# Reading a nanobody interface on a Ureaplasma protein

The target is an MG284/MPN403 family protein from Ureaplasma, possibly just one domain of it. The site is a helical surface that mixes charged and polar side chains with a few hydrophobic ones, and the binder is a nanobody of 124 residues.

The target sequence: MPVITPKVAQIRTIFQEYKKARHQLKALDIINEYSPSIATNVTQSIKWSKTLVEYTQIILNNMSREGSEILTHLYINEFQAKQLNYSPSSFYVKHKKAVDEFISLLNIYPSFAEKLFPNTPIIF

The starting nanobody: QVQLVESGGGLVQAGDSLRLACAASGITVFDYAMGWFRQAPGKEREYIARISPAIPTTYYADSVKGRYTISRDNAKNTAYLQMNSLKPEDTANYYCAASSTVGGRSSEDWYDYWGQGTQVTVSS

Predicted structure:
């Protein structure tokens, strides 16, 4: 497990919410197959889930490839750090860079960041 | 074990339409970025299109924008490439690809799994 700093805690929160949002969207896809009228009635609660997934994916797509791969494997695919083929010291440096990069890009979308952390400023 | 199997290629005349399918096993097309690439004889593999996980945001290379449509059917676990207004220069082997990195992009380096390819030949 990487060192838990304030930025790492924010990243873990964002990707936990991202995974929850993807689970909700997958459940809606199944409901829509069974009963389209019920799926229509839940769309308002899903609107945030679509926004969260969309913007998180946009940020990951505009990061460096290495940074995006580190965050995706570690926080979405739940690989352990040792599975990422880095030495411990190299992992520390590259993981910090990836986290800084993600948060820097998140600042381009302040209304999205505010909805994620309504009472907490984004740590830079 | 991940397998991507393309189908739907063949010989067509200029101006025709063709739909390629990519049946997936070992992964869920809902959860992966899916992409299509092509390779003409003597050329490097060229990015064509991709579709994001969960939310179907689609992206296209300029060479095919307006003529091609990428989609997926989550119930059939299959990705599709609809090709309209085909030209002789569209003649190529077409490959389906999948990325476990949700940041999937236009570079083939982002894709972990590849199909065997299906040949599309467009005669004048």
């Amino acid at each position: 497990m990487p060192v838990i700093t304030p930025k790492v805690a924010q990243i873990r929160t964002i990707f936990q919410e991202y995974k929850k949002a993807r689970h909700q969207l997958k459940a809606l896809d199944i409901i829509n197959e069974y009963s389209p009228s019920i799926a229509t009635n839940v769309t308002q609660s899903i609107k945030w889930s679509k926004t969260l997934v969309e913007y998180t994916q946009i940020i990951l797509n505009n990061m460096s490839r290495e940074g995006s791969e580190i965050l995706t494997h570690l926080y979405i695919n739940e690989f352990q750090a040792k599975q990422l083929n880095y030495s411990p010291s190299s992992f520390y440096v590259k993981h910090k860079k990836a986290v800084d990069e993600f948060i820097s890009l998140l600042n381009i979308y302040p209304s999205f960041a505010e909805k994620l952390f309504p009472n907490t400023p984004i740590i830079f | 074990q991940v397998q991507l199997v393309e189908s739907g290629g063949g010989l067509v005349q200029a101006g025709d339409s063709l739909r390629l399918a990519c049946a997936a096993s070992g992964i869920t097309v809902f959860d992966y970025a899916m992409g299509w690439f092509r390779q003409a004889p003597g050329k490097e593999r060229e990015y064509i299109a991709r579709i994001s996980p969960a939310i179907p945001t689609t992206y296209y290379a300029d060479s095919v924008k307006g003529r091609y449509t990428i989609s997926r059917d989550n119930a059939k676990n299959t990705a599709y490439l609809q090709m309209n207004s085909l030209k002789p220069e569209d003649t190529a082997n077409y490959y389906c690809a999948a990325s476990s990195t949700v940041g999937g992009r236009s570079s083939e380096d982002w894709y972990d799994y590849w199909g065997q390819g299906t040949q599309v030949t467009v005669s004048s």

Residues are numbered sequentially along each chain, without an antibody numbering scheme. Every structure and outcome here is computed, and none is measured.

At the start, the binder's CDR1 loop faces the target's Arg22, Leu25 and Lys26. CDR2 covers target residues from Lys50 to Gln57, while CDR3 reaches Asn61, Arg65 and their neighbours. Each candidate is built on the best design so far, the baseline, and compared with it.

1. How does the binder fare against the baseline when its Phe30 is changed to Glu? It is predicted to bind far worse. In CDR1, Phe30 rests against the target's Leu25 and Lys26, and with Glu the model cannot place the binder confidently. A carboxylate might seem a good partner for lysine, but the likely need here is a nonpolar surface to cover the leucine and the lysine's hydrocarbon stem.

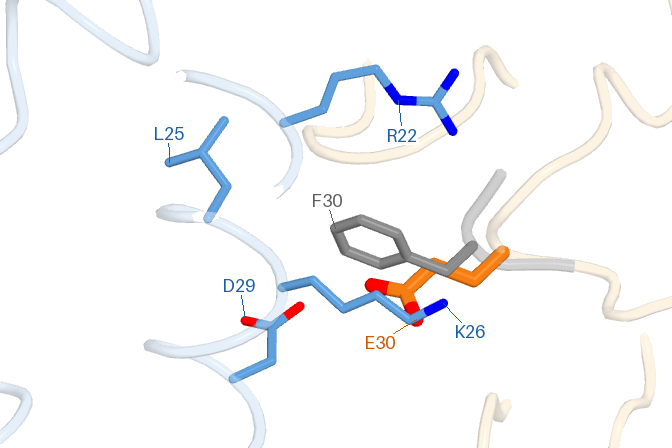
Phe30 to Glu beside target Arg22, Leu25, Lys26 and Asp29, with the old side chain gray, the new one orange and target residues blue. The close-ups each come from a single predicted structure, whose polar contacts are dashed; some don't hold up in repeat predictions, and the text doesn't count them.

2. Is it true that changing Pro53 to Tyr and Asp109 to Tyr leaves binding about equal? No, predicted binding is far worse, and no reliable pose emerges. In the baseline, CDR2's Pro53 lies against target Gln57 and hydrogen-bonds to it through the backbone, while CDR3's Asp109 forms a salt bridge with target Arg65. Crowding at the first position or lost charge at the second could be responsible.

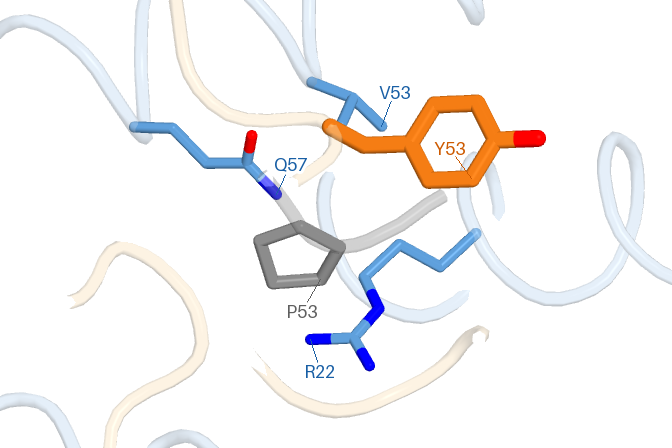
Pro53 to Tyr, with the variant laid onto the earlier pose near target Arg22, Val53 and Gln57.

3. If we change Thr28 to Trp and Ser52 to Tyr, should we expect improvement? No, expect little change. Binder position 28, in CDR1, only grazes target Lys26 with either side chain. In CDR2, Tyr52 packs against target Gln57, which serine hardly reaches, and the binder's Ala54 gains contact with target Arg22. The added contact brings no clear benefit, so the baseline stays.

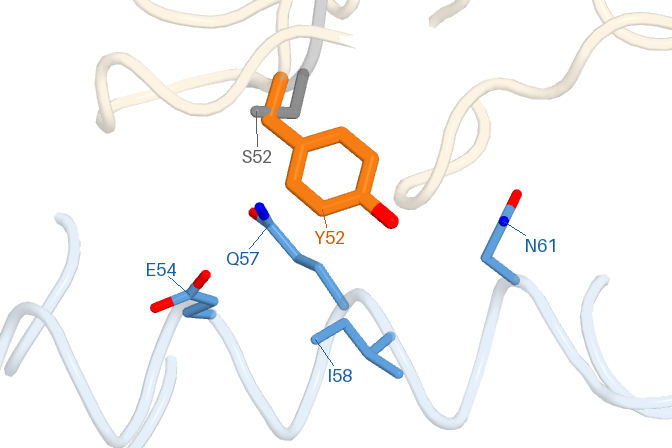
Ser52 to Tyr near target Glu54, Gln57, Ile58 and Asn61.

4. Do Ser52 to Gly, Pro53 to Val and Arg105 to Ile together help or hurt? They are predicted to hurt, and the binder's placement becomes uncertain. Isoleucine cannot reproduce the hydrogen bonds from CDR3's Arg105 to the backbone of target Asn61 and Met63. The other substitutions may loosen CDR2 beside target Gln57, so no single cause stands out.

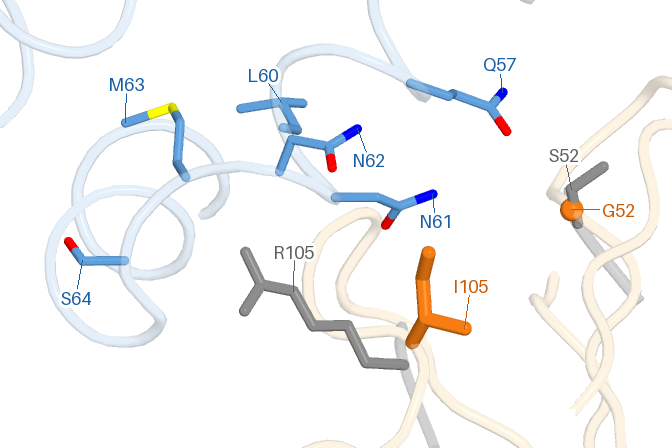
Arg105 to Ile and Ser52 to Gly, with target Gln57 and Leu60 through Ser64.

5. A candidate with Pro53 to His, Gly103 to Ser and Gly104 to Asn matches the baseline: true or false? False, it is modelled as binding far worse, with no dependable pose. The baseline's CDR3 glycines lie near target Asn61, and Gly104 hydrogen-bonds to it through the backbone. Adding side chains could strain this turn, though replacing the proline beside target Gln57 might be enough by itself.

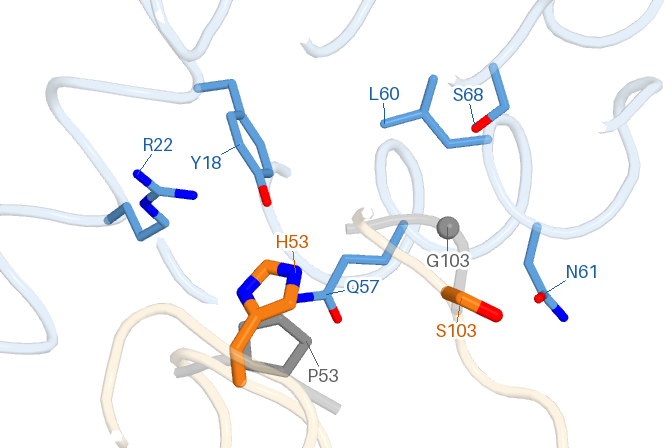
Pro53 to His and Gly103 to Ser among target Tyr18, Arg22, Gln57, Leu60, Asn61 and Ser68.

6. Should we expect a better binder from Ser52 to Gln? Yes, a large improvement is predicted. Serine only brushes target Gln57, and the longer glutamine brushes Asn61 as well. The binder's Ala54 now packs against target Arg22, and its framework Asn74 against target Asp29. An amide plausibly suits this polar patch, but these modest changes do not explain the size of the gain. Gln52 joins the baseline.

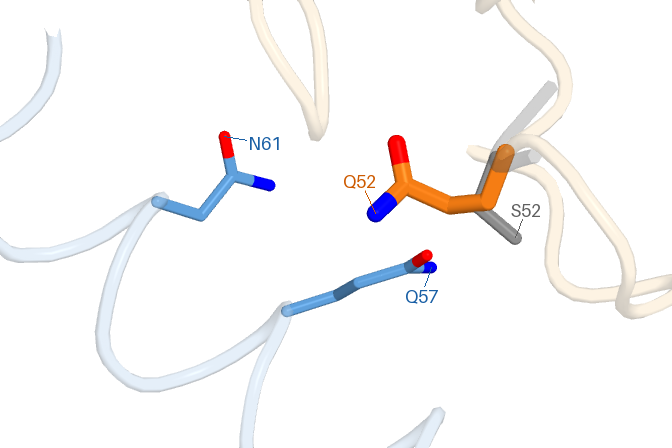
Ser52 to Gln beside target Gln57 and Asn61.

7. Is binding better or worse after changing Gly104 to Asp? The prediction is worse. Either residue makes only glancing contact with target Asn61. The visible changes are over in CDR2, where Pro53 gains target Arg22, and Ile55 gains target Leu25 and Lys50 while losing Glu54. That suggests a small shift in seating, without showing why it costs anything.

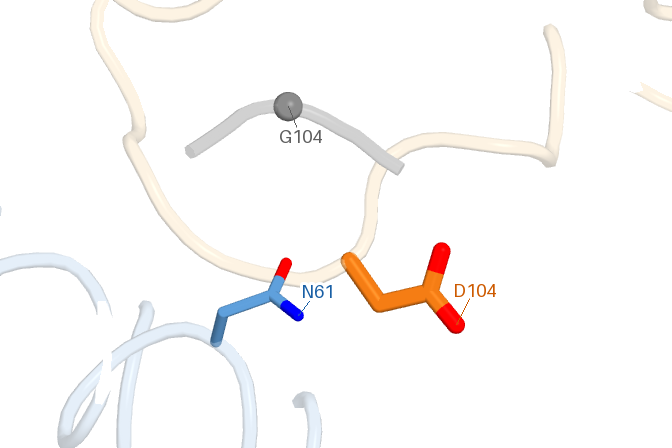
Gly104 to Asp near target Asn61, with the old binder laid onto the new pose.

8. Would it be fair to say that Ile55 to Val with Gly104 to Asp binds like the baseline? No, it is computed to bind worse. At CDR2 position 55, the shorter valine keeps target Val53 but lets go of Glu54. Asp104 still hardly meets target Asn61, and the binder's Trp110 picks up target Glu69. The aspartate is unfavourable alone on this baseline, so valine need not be the cause.

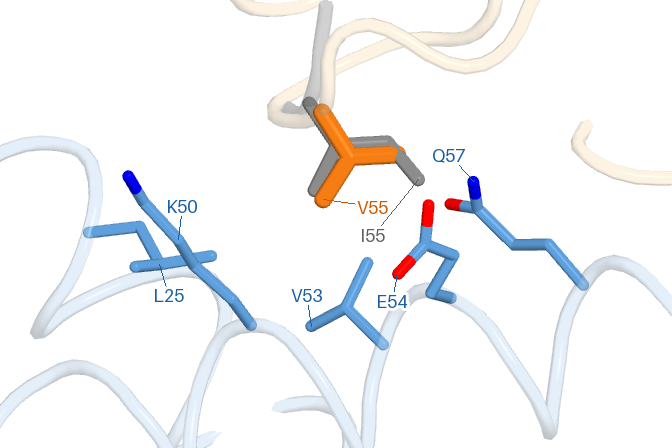
Ile55 to Val with target Leu25, Lys50, Val53, Glu54 and Gln57.

9. If we introduce Ala33 to Val and Ser100 to Leu, should binding improve? Yes, improvement is expected. Position 33 in CDR1 has no steady target contact before or after. In CDR3, Leu100 gives up serine's backbone hydrogen bond to target Asn77 and only skims Thr72 and Asn77. Elsewhere, the binder's Arg50 and Gln52 gain hydrogen bonds to target Asn61, and Pro53 takes over from Ala54 against target Arg22. The benefit may therefore be indirect, through loop positioning. Both substitutions are carried forward, their separate effects unknown.

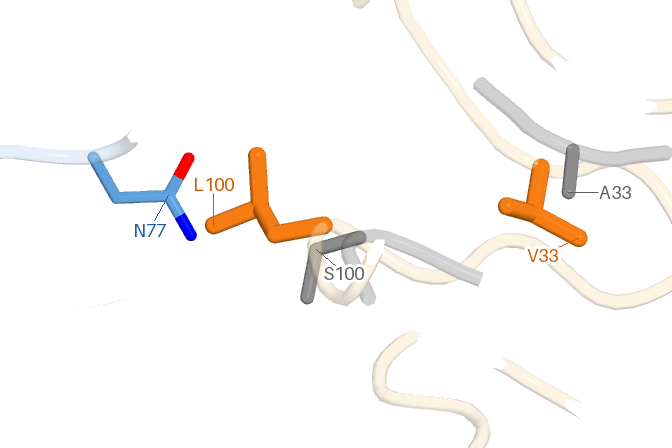
Ser100 to Leu and Ala33 to Val, with target Asn77.

10. Which way does binding go with Phe30 to Leu and Asp109 to Thr? Sharply down in the prediction, which finds no convincing pose. The baseline's Phe30 spans target Leu25, Lys26 and Asp29, and leucine may be too small to do the same. Threonine also removes the charge that pairs with target Arg65, so either loss could matter.

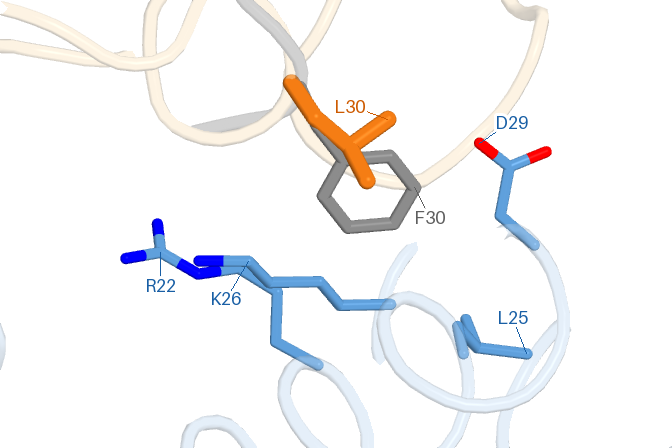
Phe30 to Leu beside target Arg22, Leu25, Lys26 and Asp29.

11. On the current baseline, Gly104 to Asp makes little difference: true or false? False, predicted binding is far worse. Position 104 still just grazes target Asn61, but its neighbours suffer. The binder's Thr101 leaves target Thr72, and Val102 loses its backbone hydrogen bond to target Asn61 and its packing on Ile76. In this setting, aspartate seems to disturb the surrounding loop.

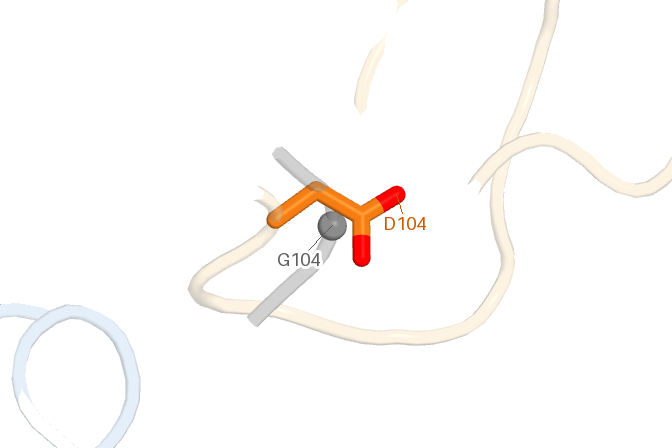
Gly104 to Asp, with no target residue close enough to be drawn.

12. Should we expect a gain from Tyr32 to Val, Gly104 to Asp and Asp112 to Asn? No, expect a steep decline. Binder positions 32 in CDR1 and 112 in CDR3 have no lasting target contact in either form. Asp104 makes a backbone hydrogen bond to target Asn61, but Val102 loses its own, along with target Ile76, and Ile55 loses target Glu54. The result resembles that of the aspartate alone.

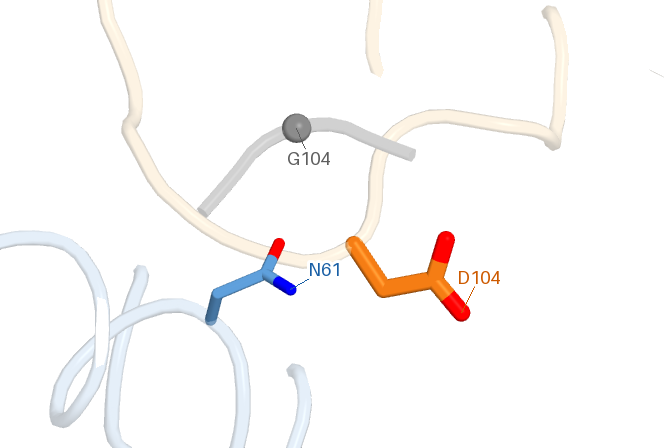
Gly104 to Asp near target Asn61, with the old binder laid onto the new pose.

13. Do Asp31 to Leu and Asp109 to Tyr strengthen or weaken binding? They are predicted to weaken it greatly, leaving the pose unresolved. In CDR1, Asp31 forms salt bridges with target Arg22 and Lys26, plus a backbone hydrogen bond to Arg22, while Asp109 pairs with target Arg65. Neutral replacements probably leave these positive charges poorly matched, though the two effects cannot be separated.

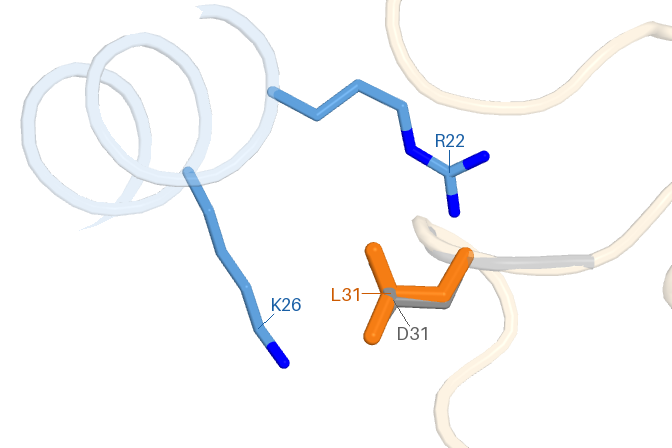
Asp31 to Leu, with the variant laid onto the earlier pose near target Arg22 and Lys26.

14. Is it true that Pro53 to His alone leaves binding about equal? No, modelled binding is far worse, and the binder has no trustworthy placement. The baseline's Pro53 nestles against target Arg22 and Gln57, with its backbone hydrogen-bonded to Gln57. This candidate isolates the position, and suggests that proline's compact ring and fixed backbone both suit it.

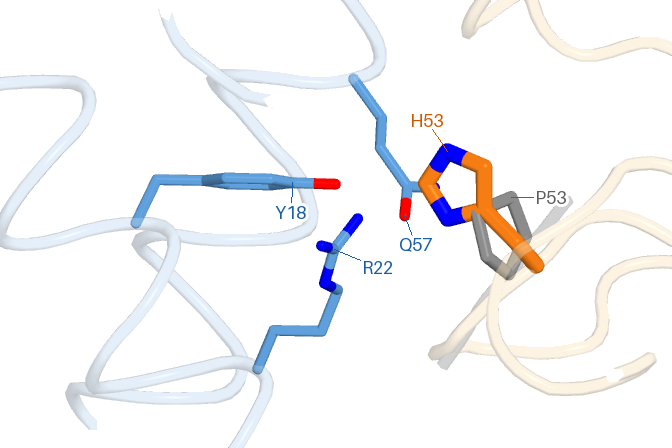
Pro53 to His among target Tyr18, Arg22 and Gln57.

15. If we combine Ile55 to Val, Gly104 to Asp and Arg105 to Ala, should the binder improve? Yes, it is expected to bind better. Val55 keeps target Val53 and Glu54 while releasing Leu25 and Lys50, and Asp104 lightly touches target Leu60 and Asn61. Ala105 has no steady contact, giving up arginine's packing on target Asn61 and its hydrogen bonds to the target backbone at Leu60, Asn61 and Met63. The binder's Val102 again loses target Asn61 and Ile76, but this time gains a backbone hydrogen bond to target Thr72. Removing arginine may let the loop accommodate aspartate, although no candidate tests that alone. All three substitutions enter the baseline.

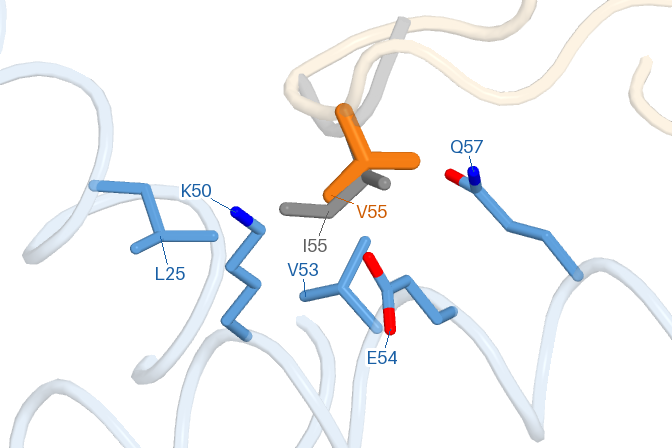
Ile55 to Val with target Leu25, Lys50, Val53, Glu54 and Gln57.

16. Do Asp31 to Asn and Pro53 to Ala leave binding better or worse? Far worse, according to the model, which cannot settle on a pose. Asparagine keeps aspartate's shape but lacks the charge for target Arg22 and Lys26. Alanine is small but lacks proline's rigidity beside target Arg22 and Gln57. Either seemingly gentle substitution could account for the drop.

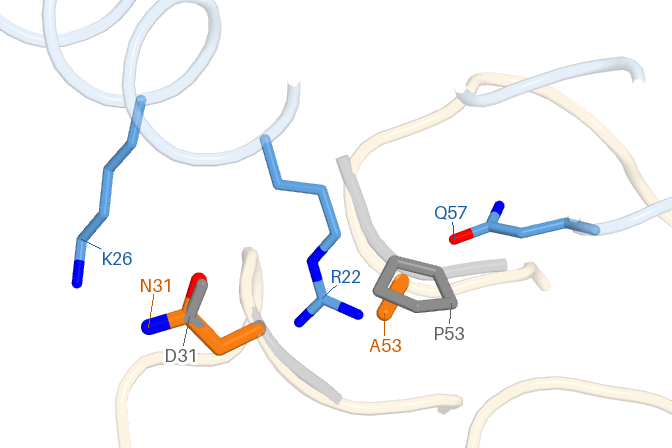
Asp31 to Asn and Pro53 to Ala, with the variant laid onto the earlier pose near target Arg22, Lys26 and Gln57.

17. A candidate with Ser107 to Gly binds about as well as the baseline: true or false? True, as predicted. In CDR3, Ser107 only skirts target Arg65, and glycine makes no steady contact, so the serine side chain probably contributes little. The baseline is kept.

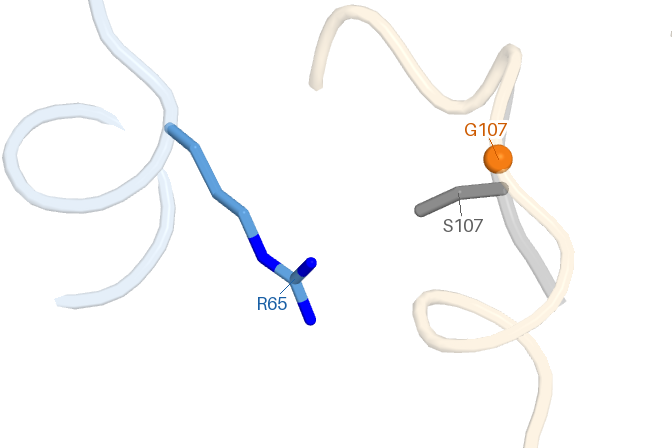
Ser107 to Gly near target Arg65.

The best design overall is candidate 15, which carries Ala33 to Val, Ser52 to Gln, Ile55 to Val, Ser100 to Leu, Gly104 to Asp and Arg105 to Ala. It is predicted to bind far better than the start, and its interface is modelled with confidence.

The final nanobody: QVQLVESGGGLVQAGDSLRLACAASGITVFDYVMGWFRQAPGKEREYIARIQPAVPTTYYADSVKGRYTISRDNAKNTAYLQMNSLKPEDTANYYCAASLTVGDASSEDWYDYWGQGTQVTVSS

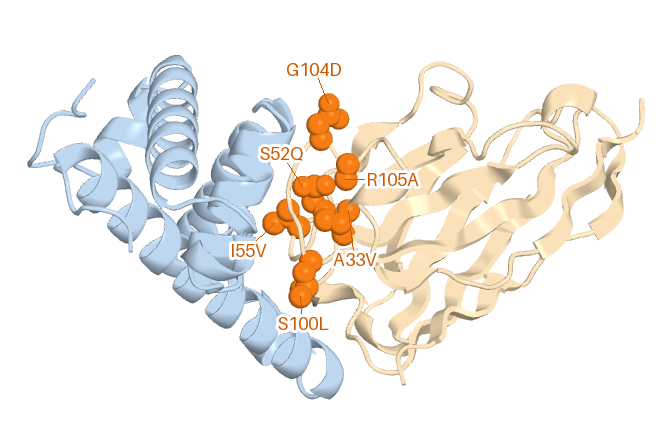
The whole final complex, with the target pale blue, the binder pale orange and side chains that differ from the start as orange spheres.

So what does this target want? In CDR1, the predictions favor an aromatic Phe30 over the target's Leu25 and Lys26, and an acidic Asp31 facing its Arg22 and Lys26. In CDR2, they favor a compact, rigid Pro53 against target Arg22 and Gln57, and a branched hydrophobic residue at 55 over target Val53. Glutamine at binder position 52, near target Asn61, gives the clearest single predicted gain, and the binder's Arg50 hydrogen-bonds to that asparagine in the final model.

In CDR3, the favored design sets Thr101 against target Glu69, Thr72 and His73, Val102 against target Leu60, and acidic Asp109 and aromatic Trp110 against target Arg65. The framework's Asn74 and Ala75 extend the interface to target Asp29 and Glu33.

The predictions argue against glutamate at binder position 30 and against replacing Pro53. They also discourage neutralizing the binder's Asp31 or Asp109, though those changes only ever come with others. Aspartate at 104 is best avoided on its own, since it is favored only alongside Val55 and Ala105, in a binder that already carries Val33, Gln52 and Leu100.